# Side-chain swaps in a minibinder against the acetolactate synthase small subunit

Target, the small subunit of bacterial acetolactate synthase: MTNPLQTRFQRDDIHTISLFVANKPGVLLRICLVFSRRGFNIESLVVSPAFDGRFSRMTITAQGDLKTLEQIIKQCSKLIDVVHAAEHDSSLALEKEFALVKVKLKKDNRVEILQLVQHFHAESIDFSDNTLVFQIIGDTEKLNKCISVFEPFGIIEMVRSGKMVISKGTEET

Starting binder: SEEEEKDEKFEEKLDKLYKKFEKKIKKAKTPKEQKEIISEYEKKLKKLILKHVKNLKNRSQFGKVMKIVVQHEVKQLRQALKQ

The predicted pose of the binder on its target:
Amino acid sequence: MTNPLQTRFQRDDIHTISLFVANKPGVLLRICLVFSRRGFNIESLVVSPAFDGRFSRMTITAQGDLKTLEQIIKQCSKLIDVVHAAEHDSSLALEKEFALVKVKLKKDNRVEILQLVQHFHAESIDFSDNTLVFQIIGDTEKLNKCISVFEPFGIIEMVRSGKMVISKGTEET
Amino acid sequence: SEEEEKDEKFEEKLDKLYKKFEKKIKKAKTPKEQKEIISEYEKKLKKLILKHVKNLKNRSQFGKVMKIVVQHEVKQLRQALKQ
């Protein structure tokens, strides 16, 4: 049984925040100023129109502590163009990220690499003499595991889309 | 606090800059005029942000984020005008 106080203060510096905002110019800048003013490091930002085109969804992944996160959510909620701002619990929401990963190939590891790509349910999309590019869709845990497994083979580069989040069930995000 | 007051003044300057941009863009008659107005807005916005960044303790992170944010905001503005 873990210590409740230790679990509460466990180092998890990466947070996912969803904002539902008026679809107006300048909204993104003001939201990012709130994060930056309080020392949060924005790791990723995904913005798209909501199904109701008067609004947009923003998913921000940022590094910082819980006290600072609470202040950021309060400040974002005070902005006139922000309808809703909340941190999402992975048990109540689906989160996905798309990545393209380029790895080194050698004659003696080609089969192993292809088997690992299949293991992650990823898709090989470009194959050359010395490189393989594959695409992968998953949550943070899956992508991090993928990185750790492929890193010893040599990851030449990785391009990540940024995280998107949608609430489960009838609850709107 | 003095830091909160400086941030509020910065936000006021951002609002004034945007309001001036909004007036100009509503009067623009051609796509060329719109592009010029957006480019001028981007330039002034970058200057204002960089001036404020020099007064911040975490300026390296803030500078990186704001450069990306400005580029994204300008892209959104150009796309909105095409509609």

All structures and binding effects described here were predicted by computation, not measured.

1. The first mutant combined F10Q and Q76N, and the modelled interaction got stronger. In binder helix 1, Q10 lay against target L33 as the phenylalanine had, while position 76 still lacked a steady partner. The binder shifted, bringing its E4 into a salt bridge with target K74, so the gain may have come from repositioning. Both swaps were kept.

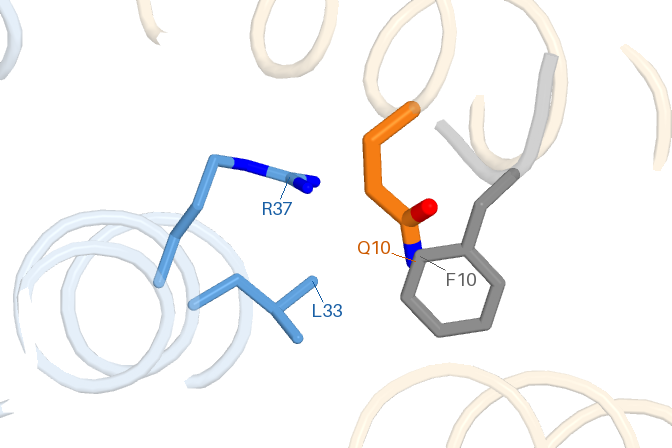
F10Q near target L33 and R37, with the old side chain gray, the new one orange and target residues blue. These views use one predicted model apiece and draw its polar contacts as dashes; a bond that most other predictions lack is treated as absent in the text.

2. E11V, Q61I and E73R together had a strongly negative predicted effect and were dropped. No reliable bound arrangement emerged. Binder E11 had formed a salt bridge with target R30, while binder Q61 and E73 had hydrogen-bonded to the backbone of target I42 and G26. Replacing these polar anchors at once was plausibly too costly.

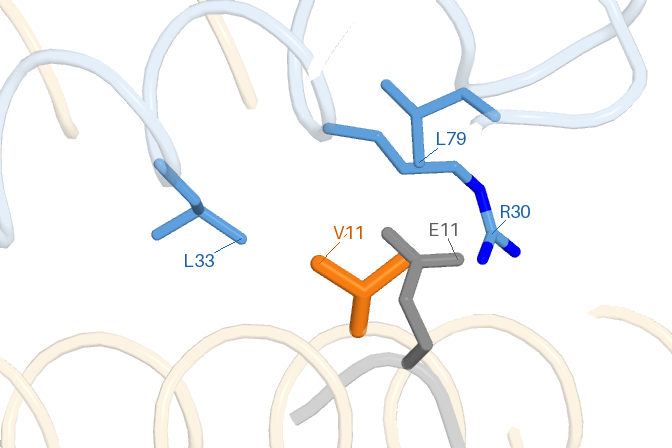
E11V near target R30, L33 and L79, with the mutant laid onto the earlier pose.

3. With D15L, I49V and V70A, the modelled interaction weakened. Binder L15 touched target R30 but could not preserve the salt bridge. In helix 2, the shorter V49 reached target L29 but no longer L33, and binder A70 lost a marginal contact with target L29. Either lost charge or thinner packing could have been responsible, and none was kept.

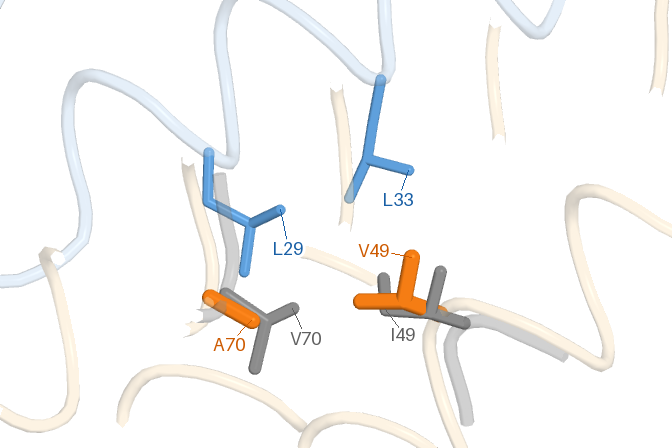
I49V and V70A with target L29 and L33.

4. Q10M, L56M and E73R left predicted binding about level with the best design so far and were not adopted. Binder residue 10 moved from target L33 to L29, binder M56 reached target R37 as well as S36, and binder R73 bonded to the backbone of target P25 instead of G26. The shifted pose apparently traded contacts evenly.

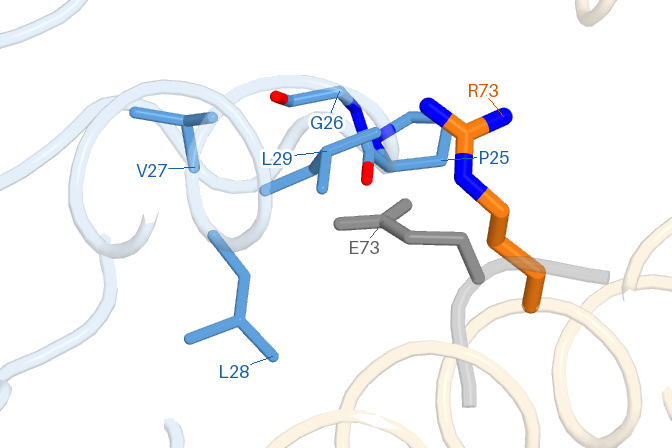
E73R beside target residues P25 to L29.

5. For E11R, Y18F and E73D, the predicted effect was positive. Binder R11 approached the like charge of target R30 but gained a salt bridge with target D81 and contact with I80, which may have compensated. Binder F18 still covered target P25, and binder D73 preserved the bond to target G26 while also touching P25. The pose shifted, pairing binder E3 with target R37 and R38. This became the best design so far.

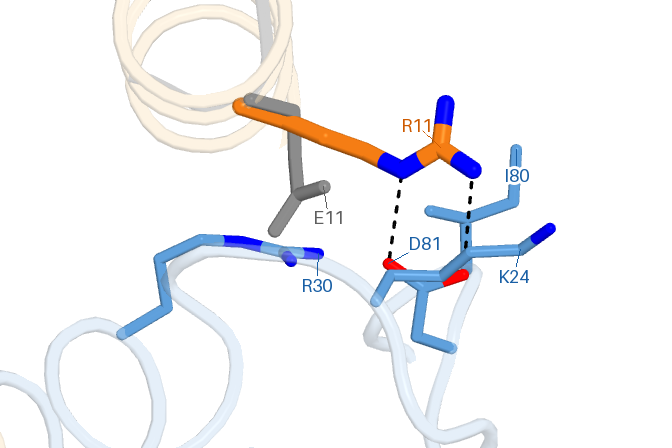
E11R with target K24, R30, I80 and D81, the old binder laid onto the new pose.

6. D7A and E8K made the modelled interaction much weaker, and the binder could not be placed reliably. Its D7 had rested against target L79 and formed a salt bridge with R30, whereas its E8 had no stable partner. Removing acids and adding lysine near a target arginine probably spoiled the charge match. Both swaps were discarded.

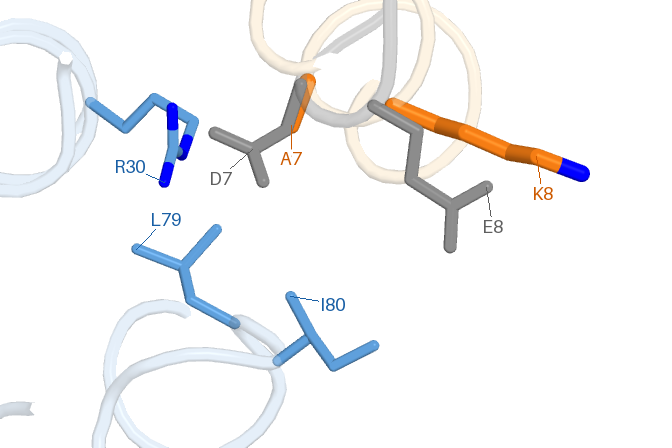
D7A and E8K near target R30, L79 and I80.

7. The next mutant carried E4K and F62D, with a large negative predicted effect. Binder F62, in helix 3, had nestled against target L29 and C32, a nonpolar patch ill suited to aspartate, and D62 made no lasting contact. Binder K4 only grazed target K78, perhaps repelled by it, where the glutamate had sat closely. Neither was retained.

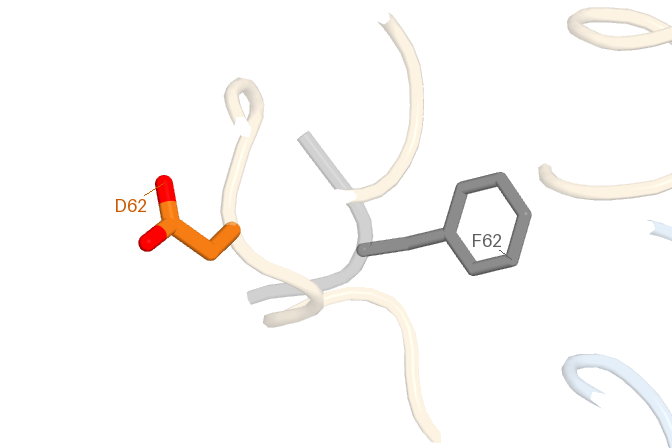
F62D, with the old binder laid onto the new pose and no target residue near enough to draw.

8. After E3I, L14F and N58S, the modelled interaction was weaker. Binder I3 gave up the salt bridges to target R37 and R38, and S58 in the binder's loop lost hydrogen bonds to target N41 and the backbone of G39 and F40. Binder F14 added contact with target P25, seemingly too little in return, and the mutant was set aside.

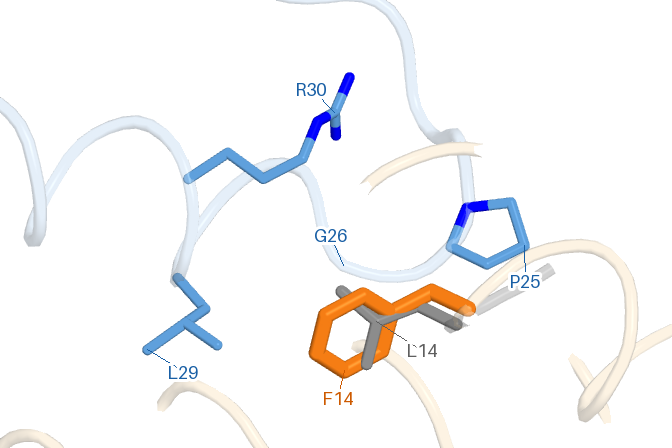
L14F with target P25, G26, L29 and R30.

9. R11I, H52V and I68L weakened the modelled interaction sharply and were rejected. Binder I11 lay against target L29 and R30 without the bridge to D81, and binder E3 lost its salt bridges. These losses may have outweighed the new contacts of binder V52 with target L29 and L33. Binder residue 68 stayed against target L45.

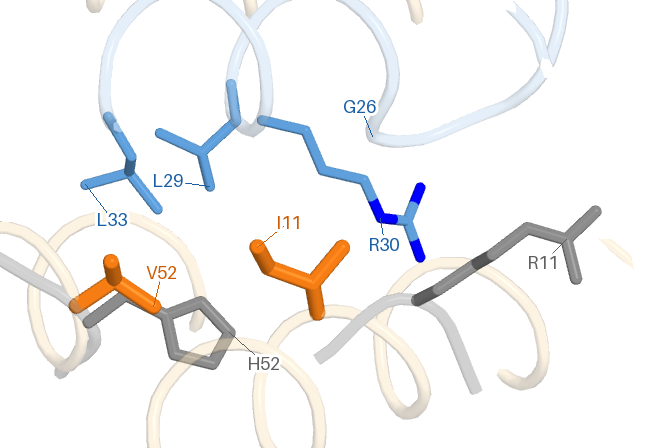
R11I and H52V with target G26, L29, R30 and L33, the old binder laid onto the new pose.

10. The predicted effect of L14Y and Q61Y was roughly neutral. Binder Y14 reached target P25 alongside G26 and L29, while binder Y61 exchanged target N41 for S36 and I42. Both sites seemed to have room for a ring, but the pair was not carried forward.

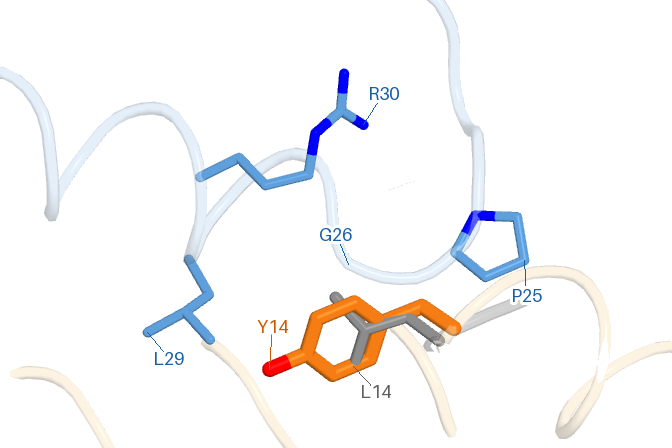
L14Y with target P25, G26, L29 and R30.

11. Combining D7S, N58L and H72Y had a negative predicted effect. Binder S7 lost the salt bridge to target R30, and binder L58 replaced the loop's hydrogen bonds with packing against target S36 and R37. Binder Y72 added a hydrogen bond to target S56, apparently not enough to compensate. The best design so far stood.

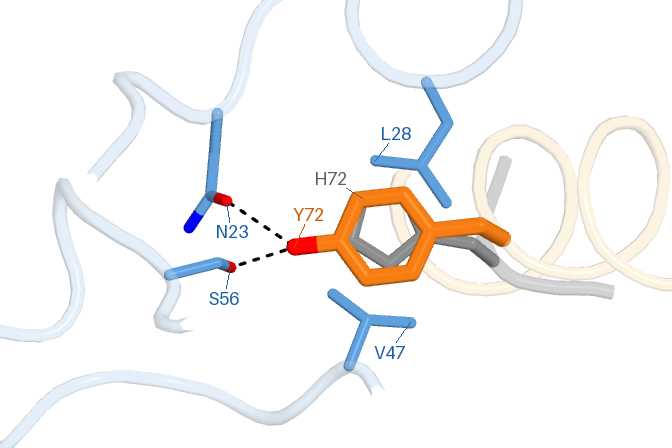
H72Y among target N23, L28, V47 and S56.

12. With Q61Y, V69F and N76E, the modelled interaction became far weaker, leaving no trustworthy pose, and all were dropped. Binder V69 had fitted against target L28 and L29, where a ring may have been too bulky, and binder N76 had hydrogen-bonded to target N23. Because Q61Y was tolerated in mutant 10, the other swaps were the likelier causes.

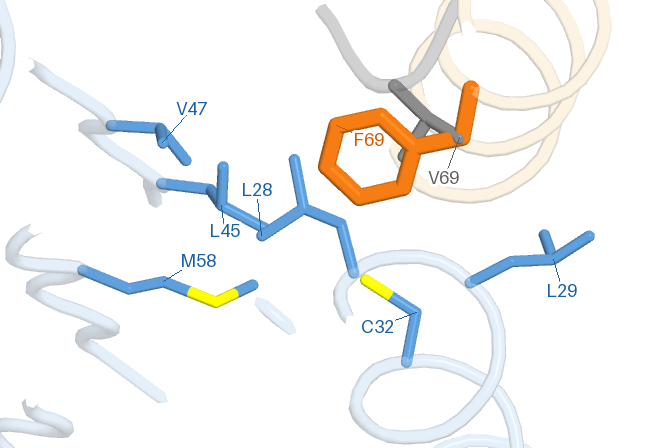
V69F with target L28, L29, C32, L45, V47 and M58.

13. The alanine swaps E4A and K64A gave a weaker modelled interaction and were not kept. Binder A4 scarcely reached target K78, and binder A64 lost a faint contact with target I42. As in mutant 7, removing an acid beside a target lysine may have contributed.

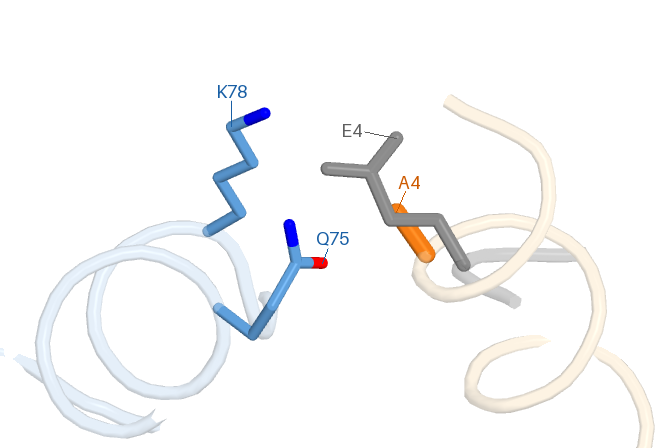
E4A near target Q75 and K78.

14. R11F, V69E and K75Y left the modelled interaction essentially unchanged. Binder F11 lost the bridge to target D81 but spread over G26, L29, R30 and L33. Binder E69 hydrogen-bonded to the backbone of target G26, L28 and L29, and binder Y75 settled against target P49. Gains and losses presumably cancelled, and the swaps were left behind.

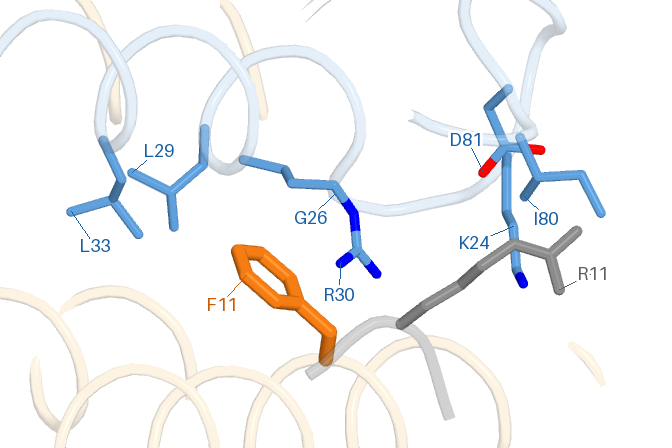
R11F with target K24, G26, L29, R30, L33, I80 and D81.

15. E3H, D15I and N76L strengthened the modelled interaction and were kept. Binder H3 replaced the earlier salt bridges with a hydrogen bond and close contact to target R37, while binder residue 15 still only brushed target P25. Binder L76 traded a hydrogen bond for broader packing across target N23, K24 and P25. That packing may have helped, although no swap was tested alone.

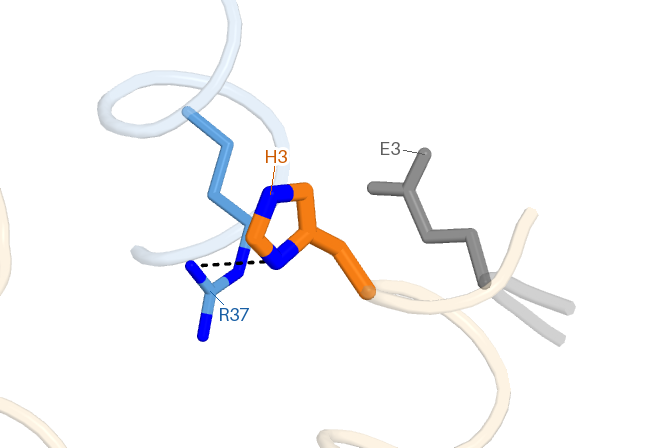
E3H beside target R37, with the old binder laid onto the new pose.

Mutant 15 was the best design overall, with predicted binding far stronger than at the start. It carried E3H, F10Q, E11R, D15I, Y18F, E73D and Q76L.

Final binder: SEHEEKDEKQREKLIKLFKKFEKKIKKAKTPKEQKEIISEYEKKLKKLILKHVKNLKNRSQFGKVMKIVVQHDVKLLRQALKQ

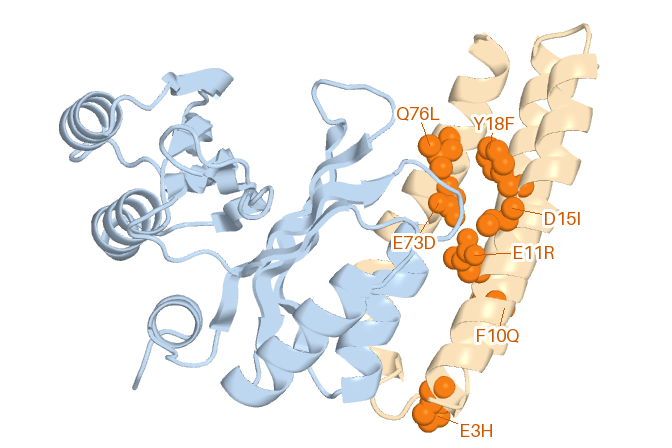
The whole final complex, with the target pale blue, the binder pale orange and side chains changed from the start as orange spheres.

The predictions favored a nonpolar center, with binder I49, F62, V65, I68 and V69 covering target L28, L29, C32, L33, I42 and L45. Beside it, they favored matched charges along helix 1: acids at binder positions 4, 7 and 8 facing target R38, R37 and R30, and arginine at 11 reaching target D81. Around target P25, they favored nonpolar binder F18 and L76, with binder D73 bonding to the backbone of target G26. The amides of binder N58 and Q61 supplied further bonds to the target backbone.

Because swaps always came in groups, the cautions remain inferences. The predictions disfavored mutants that removed the acids at binder positions 4, 7 or 8, replaced N58, or introduced valine or isoleucine at 11, aspartate at 62 or a bulky ring at 69.